Q: The target is an SCP2 domain-containing protein from the Bacteroidota/Chlorobiota group: MPRYASIDDVIASYPERFQPEKAQGVNDTVYMNLTGDSARDVVLHVNDGTLDIKQGETPEDATLTLTADADDWLKIENGELNPMMAMMSGKAKMRGSMPFAMKFMGMFGFSG

The starting binder is a nanobody: QVQLQESGGGLVQPGGSLRLSCAASGFIFSLSKMYWVRQAPEKGLEWVSTIYPEGSDAYYKDSVKGRFTVSRDNAKNTLYLQMNSLKPEDAAQYYCAKVQKLKIQNFKVDTNAYYRGQGTQVTVSS

Here is the predicted structure of the unmutated complex.
Amino acid sequence: MPRYASIDDVIASYPERFQPEKAQGVNDTVYMNLTGDSARDVVLHVNDGTLDIKQGETPEDATLTLTADADDWLKIENGELNPMMAMMSGKAKMRGSMPFAMKFMGMFGFSG
Amino acid sequence: QVQLQESGGGLVQPGGSLRLSCAASGFIFSLSKMYWVRQAPEKGLEWVSTIYPEGSDAYYKDSVKGRFTVSRDNAKNTLYLQMNSLKPEDAAQYYCAKVQKLKIQNFKVDTNAYYRGQGTQVTVSS
Repeated sequence: MPRYASIDDVIASYPERFQPEKAQGVNDTVYMNLTGDSARDVVLHVNDGTLDIKQGETPEDATLTLTADADDWLKIENGELNPMMAMMSGKAKMRGSMPFAMKFMGMFGFSG
Repeated sequence: QVQLQESGGGLVQPGGSLRLSCAASGFIFSLSKMYWVRQAPEKGLEWVSTIYPEGSDAYYKDSVKGRFTVSRDNAKNTLYLQMNSLKPEDAAQYYCAKVQKLKIQNFKVDTNAYYRGQGTQVTVSS
């Protein structure tokens, strides 16, 4: 059964999933460039264990940029599309700091 | 409606202690993960501590471990922060906080991820 009914439900889940204890000393930005029919530009600002979410910005200097079709990202978050397969097939792309990408996944519980 | 009211701040000397309280209403406190955050002048919000609903799982910013203790009384809908061995760098406005439920639609939404009260001031000076 899918956990999220829409990409908006996924985005709204991030504040509760955020783990400040894993974000100490982090002052970084994640740009989620979600494309397609349900396109969203979502920016996550992580500062000293706090999270701020903005929509409608397209920063060029984000620490990490994730690009994926919003429907594909929804499938990834629902466990319906393997994230490794998505990266290998080009359905999801990450650009930026790989050390930070690993930290980012831990902050929101992706590593489990 | 979520309401959070902090109290217990004040002026203390280095090495002193304060106990902060946060009265909560408008949500099911006993099922909610709660936070303490702080803000020093001209700085952004900084996470201090997290406590889970059960009360036994608590996490702390590294610089306050061993000095601060977060606790909760679910029967009184009250969150506490016991602060011992206070240092000048702990001086800040302290807030209790709860994750804000976001409703994101096809328009811009700019928001901090937390509900918080007006805060209580902690001042540390010799």

How does it sit on the target?

A: All structures and binding effects here are computed, not measured, and numbering runs sequentially along each chain rather than by an antibody scheme. The binder's CDR3 rests Val99, Leu102 and Ala113 against target Pro15. In CDR1, Lys33 hydrogen-bonds to the backbone of target Glu16 and Tyr35 meets target Pro20, while CDR2's Tyr59 lies against target Glu21. These target residues are all helical. The framework joins in: Trp47 makes a backbone hydrogen bond with target Asp48, Asp62 bonds to target Gln24, and Leu45 touches target Thr50 in a strand.

Q: What does p.Ala113Val do in CDR3?

A: The predicted effect is positive, and this candidate becomes the incumbent, the design that further edits build on. Alanine touches only target Pro15, whereas valine also reaches target Leu51, Asp52 and Ile53. Binder Tyr114 gains a hydrogen bond to the backbone of target Leu51. The branched side chain probably fills space between helix and strand.

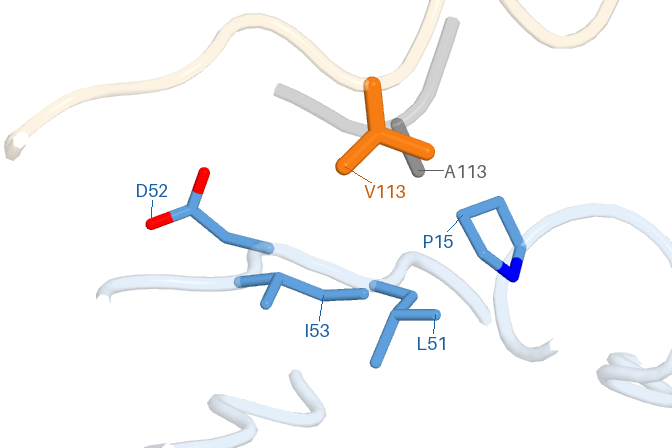
The p.Ala113Val edit beside target Pro15, Leu51, Asp52 and Ile53, with the old side chain gray, the new one orange and target residues blue. The close-ups each come from a single predicted structure, whose polar contacts are dashed; the discussion ignores those that don't recur across predictions.

Q: How about p.Tyr59Asn in CDR2 with p.Val99Ile in CDR3?

A: The calculation strongly disfavors the pair. In the incumbent, the tyrosine covers target Glu21 and the valine meets target Pro15. The candidate has no reliable placement, so its contacts cannot explain the loss.

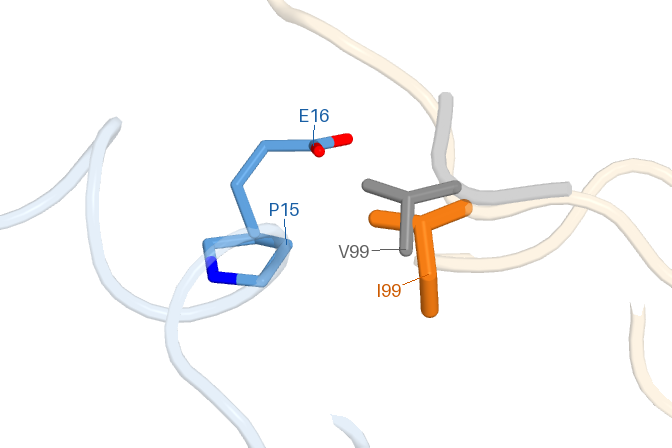
The p.Val99Ile edit near target Pro15 and Glu16.

Q: And p.Lys33Tyr, p.Thr50Leu, p.Phe107Tyr and p.Val109Glu, across all three CDRs?

A: The predicted effect is strongly negative, and no dependable complex emerges. The edits replace the lysine bonded to target Glu16, a phenylalanine against target Ile11 and Gln55, and residues that only graze the target. None can be blamed individually.

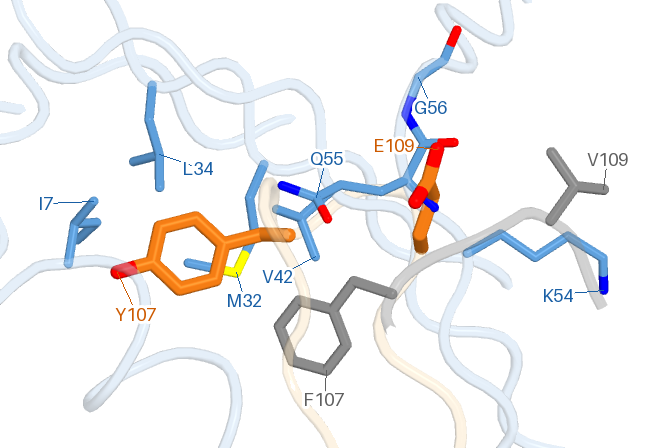
The p.Phe107Tyr and p.Val109Glu edits, overlaid on the earlier pose, near target Val42, Lys54 and Gln55.

Q: What about p.Ile104Leu with p.Lys108Gly in CDR3?

A: This candidate is favored by the calculation and becomes the incumbent. Isoleucine meets only target Asp8, while leucine adds target Ile11, Arg40 and Val42. Glycine brushes target Ile53 and Lys54, where lysine has no stable partner. Leucine's shape and glycine's flexibility may help the loop settle, though their contributions cannot be separated.

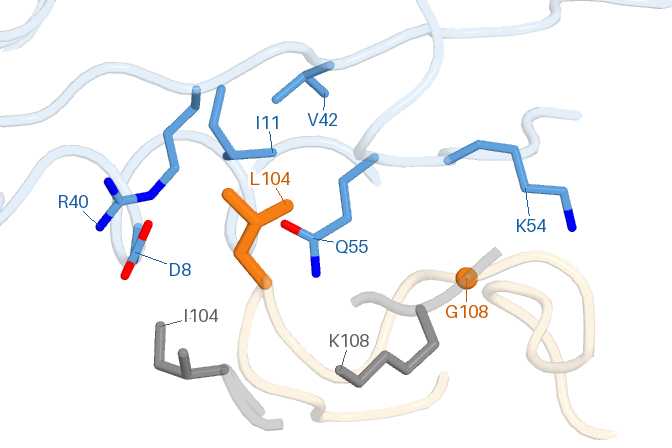
The p.Ile104Leu and p.Lys108Gly edits with target Asp8, Ile11, Arg40, Val42 and Lys54.

Q: How does p.Val99Phe fare in CDR3?

A: It is strongly disfavored. The ring keeps target Pro15 and reaches target Phe18, but binder Val113 loses target Asp52 and binder Tyr114 loses its bond to target Leu51. The extra bulk plausibly pushes that end of the loop off the strand.

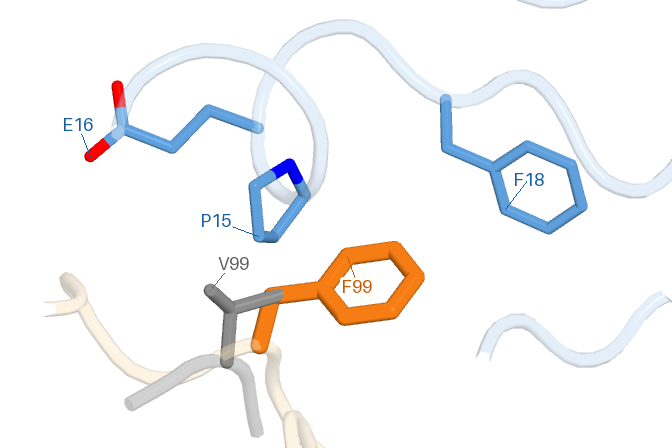
The p.Val99Phe edit beside target Pro15, Glu16 and Phe18.

Q: And p.Tyr35Trp in CDR1 with p.Leu104His in CDR3?

A: The predicted effect is negative. Tryptophan gives up tyrosine's contact with target Pro20 and only skims target Phe18. Histidine holds none of leucine's partners, including the hydrophobic target Ile11 and Val42. Either loss of packing could be responsible.

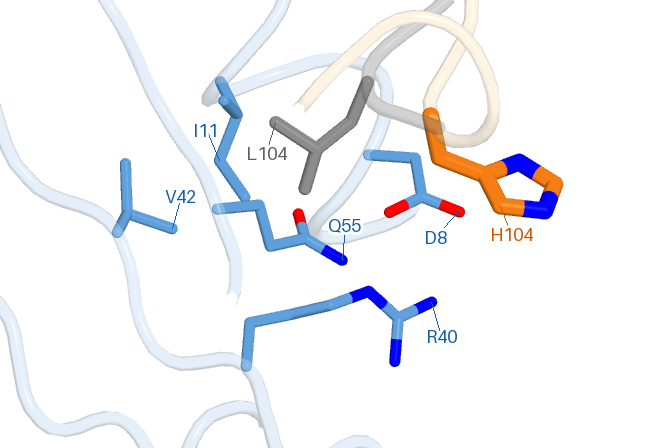
The p.Leu104His edit with target Asp8, Ile11, Arg40 and Val42.

Q: What happens with p.Tyr35Leu in CDR1, plus p.Leu104Phe, p.Phe107Tyr and p.Val109Leu in CDR3?

A: The predicted effect is about neutral, so the incumbent stays. Leu35 hardly reaches target Pro20, Phe104 retains only target Asp8, and binder residue 109 loses a backbone hydrogen bond to target Lys54. New packing may compensate: Tyr107 shifts onto target Ile11 and Gln55, and binder Tyr114 gains target Thr50.

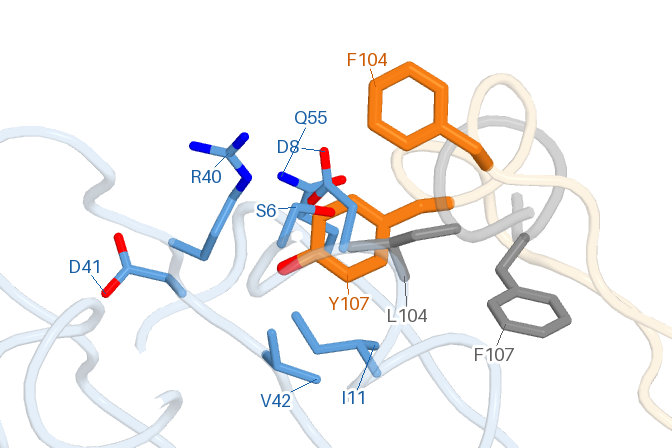
The p.Phe107Tyr and p.Leu104Phe edits near target Asp8, Ile11 and Gln55, with the old binder overlaid on the new pose.

Q: How about p.Gln105Glu with p.Thr111Ile in CDR3?

A: The calculation heavily disfavors this candidate and cannot place it with confidence. The original glutamine only grazes target Gln55, and the threonine target Asp52 and Ile53, so the contacts leave the drop unexplained.

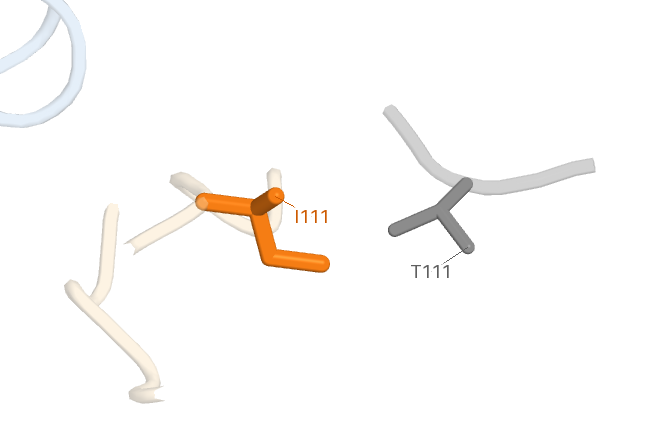
The p.Thr111Ile edit, overlaid on the earlier pose, with no target residue close enough to draw.

Q: What does p.Thr50Asn do in the binder's CDR2?

A: Its predicted effect is negative. Threonine lightly touches target Pro20, and asparagine adds only a brush with target Glu21. The cost may be indirect, since binder Lys33 loses its bond to target Glu16 and binder Phe107 leaves target Ile53.

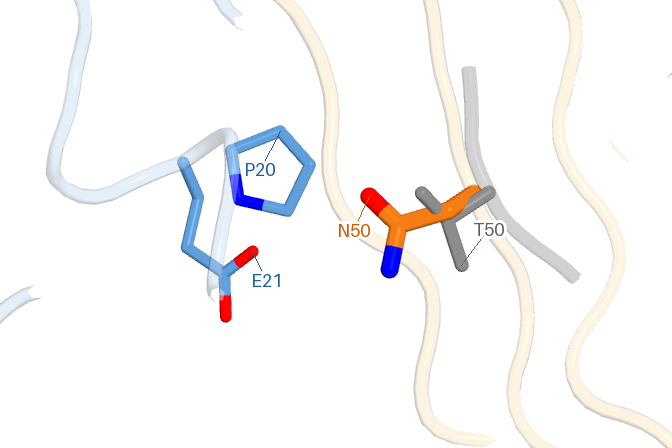
The p.Thr50Asn edit near target Pro20 and Glu21.

Q: And p.Thr50Asp at the same position?

A: That is strongly disfavored, with no trustworthy placement. A negative charge near target Glu21 might explain why it fares worse than asparagine. Both results suggest that threonine's shape suits the space beside target Pro20.

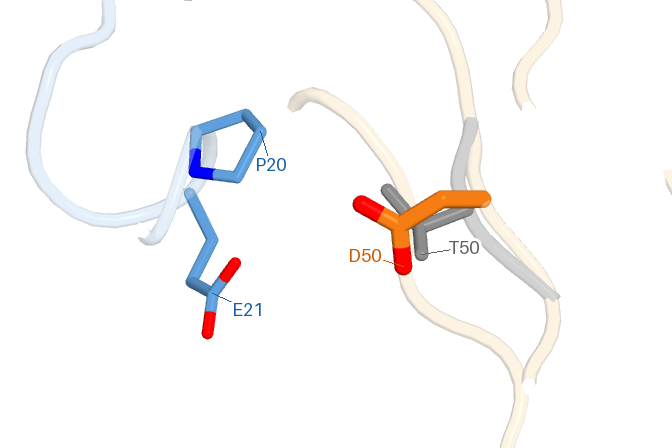
The p.Thr50Asp edit, overlaid on the earlier pose, near target Pro20 and Glu21.

Q: What about p.Lys33Gln in CDR1 with p.Thr111Asp in CDR3?

A: The pair is disfavored by the calculation. Aspartate forms a salt bridge with target Lys54, where threonine merely skims the strand. Glutamine, however, gives up the hydrogen bond and salt bridge that the incumbent's lysine makes with target Glu16. That loss may outweigh the gain.

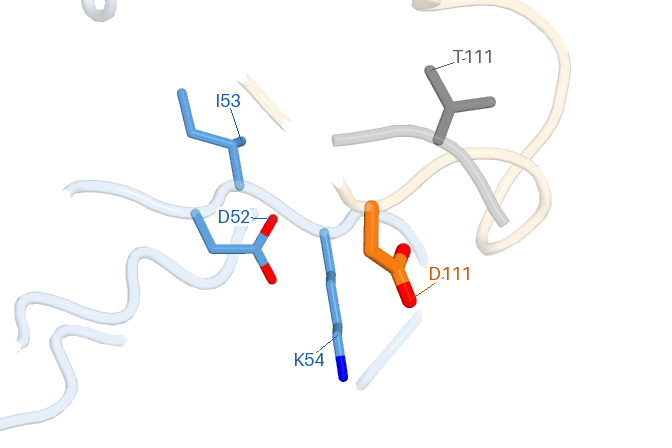
The p.Thr111Asp edit beside target Asp52, Ile53 and Lys54.

Q: How does p.Phe107Leu fare in CDR3?

A: The prediction is essentially unchanged, and the edit is not kept. Phenylalanine rests on target Ala12 and Ile53, while leucine meets target Gln55, as binder Leu104 now does too. An aromatic ring seems dispensable here.

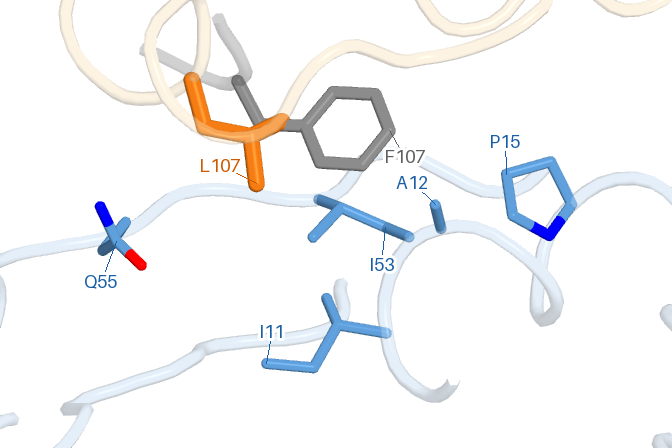
The p.Phe107Leu edit with target Ala12, Ile53 and Gln55.

Q: And p.Tyr59Arg in CDR2 with p.Leu104Lys in CDR3?

A: Their predicted effect is roughly neutral, leaving the incumbent in place. Arginine keeps tyrosine's contact with target Glu21 and adds a salt bridge. Lysine loses leucine's packing on target Ile11 and Val42 and brings positive charge near target Arg40. The changes may cancel.

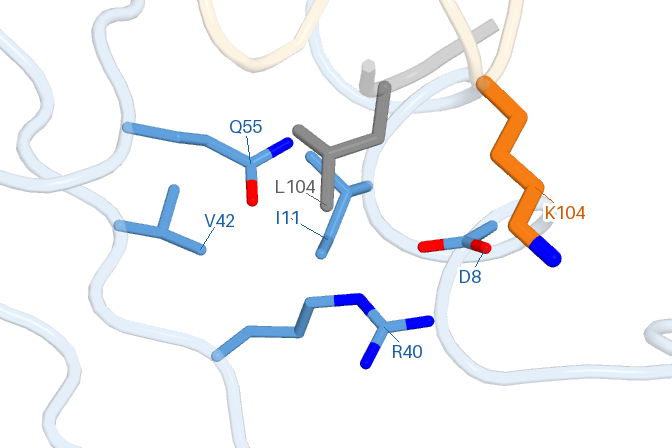
The p.Leu104Lys edit with target Asp8, Ile11, Arg40 and Val42.

Q: What happens with p.Lys103Thr, p.Phe107Lys, p.Asp110Ser and p.Thr111Val in CDR3?

A: The predicted effect is positive, and all four pass into the new incumbent. Val111 makes a backbone-to-backbone hydrogen bond with target Ile53, which threonine only grazes, and binder Gly108 pairs likewise with target Gln55. Ser110 lies against target Lys54, where the previous incumbent's aspartate has no lasting contact. Binder Asn112 bonds to target Asp52, and binder Leu102 reaches target Ile53.

There are losses too: Lys107 gives up phenylalanine's packing, and binder Tyr114 loses its bond to target Leu51. Binder residue 103 has no steady partner either way. The loop appears to zip along the target strand, which would suit valine's preference for an extended backbone, but no single edit can take the credit.

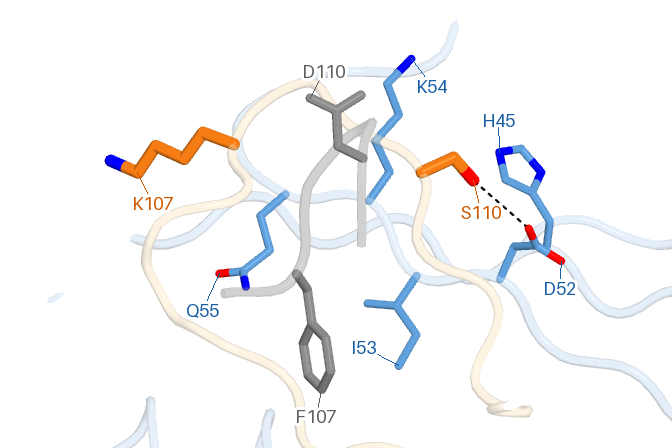
The p.Phe107Lys and p.Asp110Ser edits near target Asp52, Ile53, Lys54 and Gln55, with the old binder overlaid on the new pose.

Q: How about p.Tyr35Met, p.Tyr59Trp, p.Gln100Leu and p.Asn112Asp, across the three CDRs?

A: This candidate is strongly disfavored. Methionine loses target Pro20, and aspartate loses asparagine's hydrogen bond to target Asp52, perhaps through charge repulsion. Binder Val113 also loses its backbone pairing with target Leu51. Trp59 still meets target Glu21 and Leu100 still grazes target Pro15, so suspicion falls, without proof, on the other two edits.

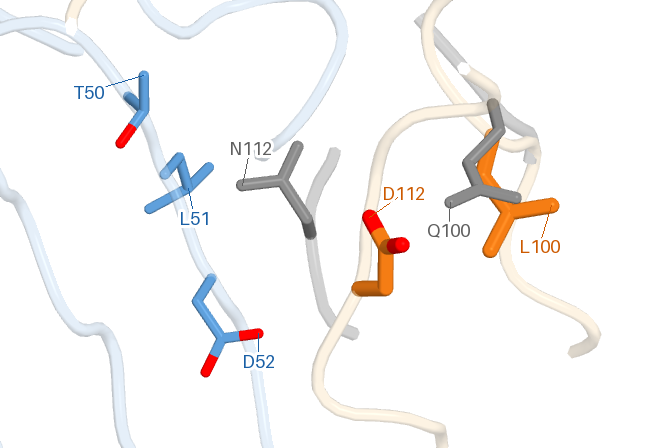
The p.Asn112Asp and p.Gln100Leu edits with target Thr50, Leu51 and Asp52.

Q: What does p.Tyr114Phe do in CDR3?

A: The predicted effect is strongly negative, with no convincing bound arrangement. The incumbent's tyrosine rests on target Thr50 and hydrogen-bonds to the backbone of target Gly49. Phenylalanine lacks the hydroxyl, which may matter with the rest of the loop as it is.

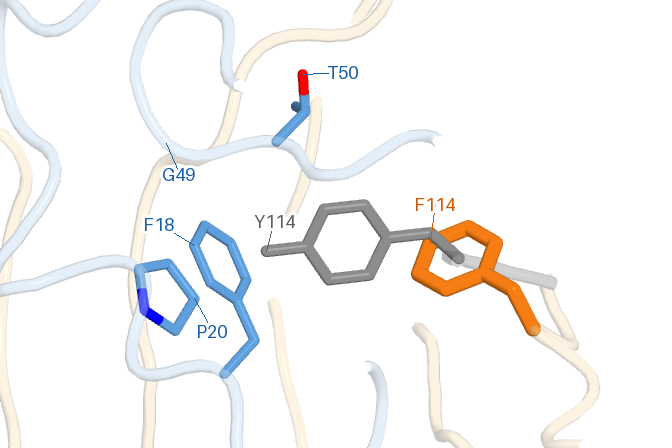
The p.Tyr114Phe edit near target Pro20, Gly49 and Thr50.

Q: And p.Tyr114Phe together with p.Val99Ala, p.Lys107Ile and p.Gly108Lys, all in CDR3?

A: The calculation finds little difference, so the incumbent remains. Phe114 lacks the bond to target Gly49 but sits against target Pro20 and Thr50. Ala99 keeps target Pro15 and adds target Glu16. Ile107 lies along the strand and takes over glycine's backbone bond with target Gln55, which Lys108 only brushes. The accompanying edits apparently offset the missing hydroxyl.

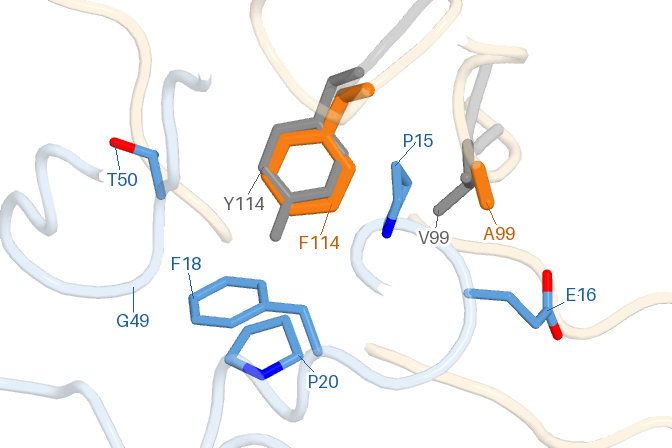
The p.Tyr114Phe and p.Val99Ala edits with target Pro15, Glu16, Pro20 and Thr50.

Q: How does p.Val109Leu fare in CDR3?

A: Its predicted effect is about neutral, and it is not carried forward. Both side chains merely skim target Ile53 and Lys54, so the extra carbon seems to find little use.

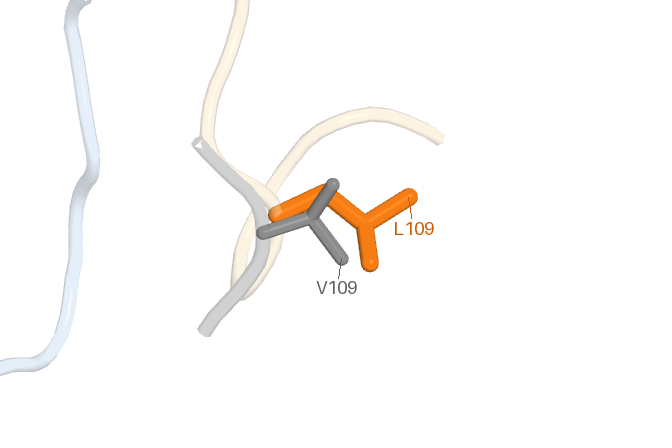
The p.Val109Leu edit, with no target residue close enough to draw.

Q: What about p.Ser110His with p.Val113Phe in CDR3?

A: The calculation strongly disfavors them. Histidine keeps target Lys54 and adds a hydrogen bond to target Asp52, but phenylalanine loses valine's packing and backbone bond with target Leu51. Binder Leu102 also leaves target Pro15. The ring may be too large for the space between helix and strand, though histidine could share the blame.

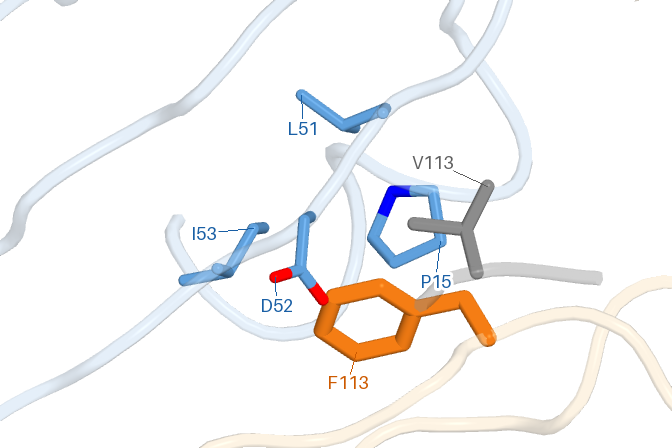
The p.Val113Phe edit beside target Pro15, Leu51, Asp52 and Ile53.

Q: Which design is best overall?

A: It is the incumbent carrying p.Lys103Thr, p.Ile104Leu, p.Phe107Lys, p.Lys108Gly, p.Asp110Ser, p.Thr111Val and p.Ala113Val. The calculation strongly favors it over the start, and its interface is predicted with confidence.

Its sequence is: QVQLQESGGGLVQPGGSLRLSCAASGFIFSLSKMYWVRQAPEKGLEWVSTIYPEGSDAYYKDSVKGRFTVSRDNAKNTLYLQMNSLKPEDAAQYYCAKVQKLTLQNKGVSVNVYYRGQGTQVTVSS

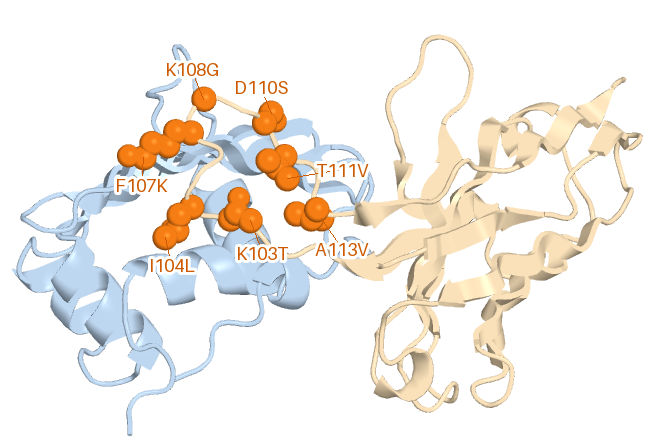
The whole final complex, with the target pale blue, the binder pale orange and side chains that differ from the start as orange spheres.

Q: What does this target want from a binder?

A: The predictions favor a CDR3 that pairs with the target strand, backbone to backbone: binder Gly108, Val111 and Val113 against target Gln55, Ile53 and Leu51. Alongside, they favor uncharged polar residues, with Ser110 on target Lys54 and Asn112 on target Asp52, although that evidence comes from combined edits. Around target Pro15 they favor modest aliphatic side chains, namely binder Val99, Leu102 and Val113, the last being the only gain traced to a single edit.

The favored design also keeps Lys33 on target Glu16, Tyr35 on target Pro20, Tyr59 on target Glu21, and the framework contacts of Leu45, Trp47 and Asp62. Binder Tyr114 is best left with its hydroxyl unless other loop edits compensate.

The predictions argue against phenylalanine at binder position 99 and probably 113, against asparagine or aspartate at binder position 50, and, more tentatively, against a negative charge at binder position 112. An added contact seems to offer little when it costs an existing anchor or disturbs the pairing along the strand.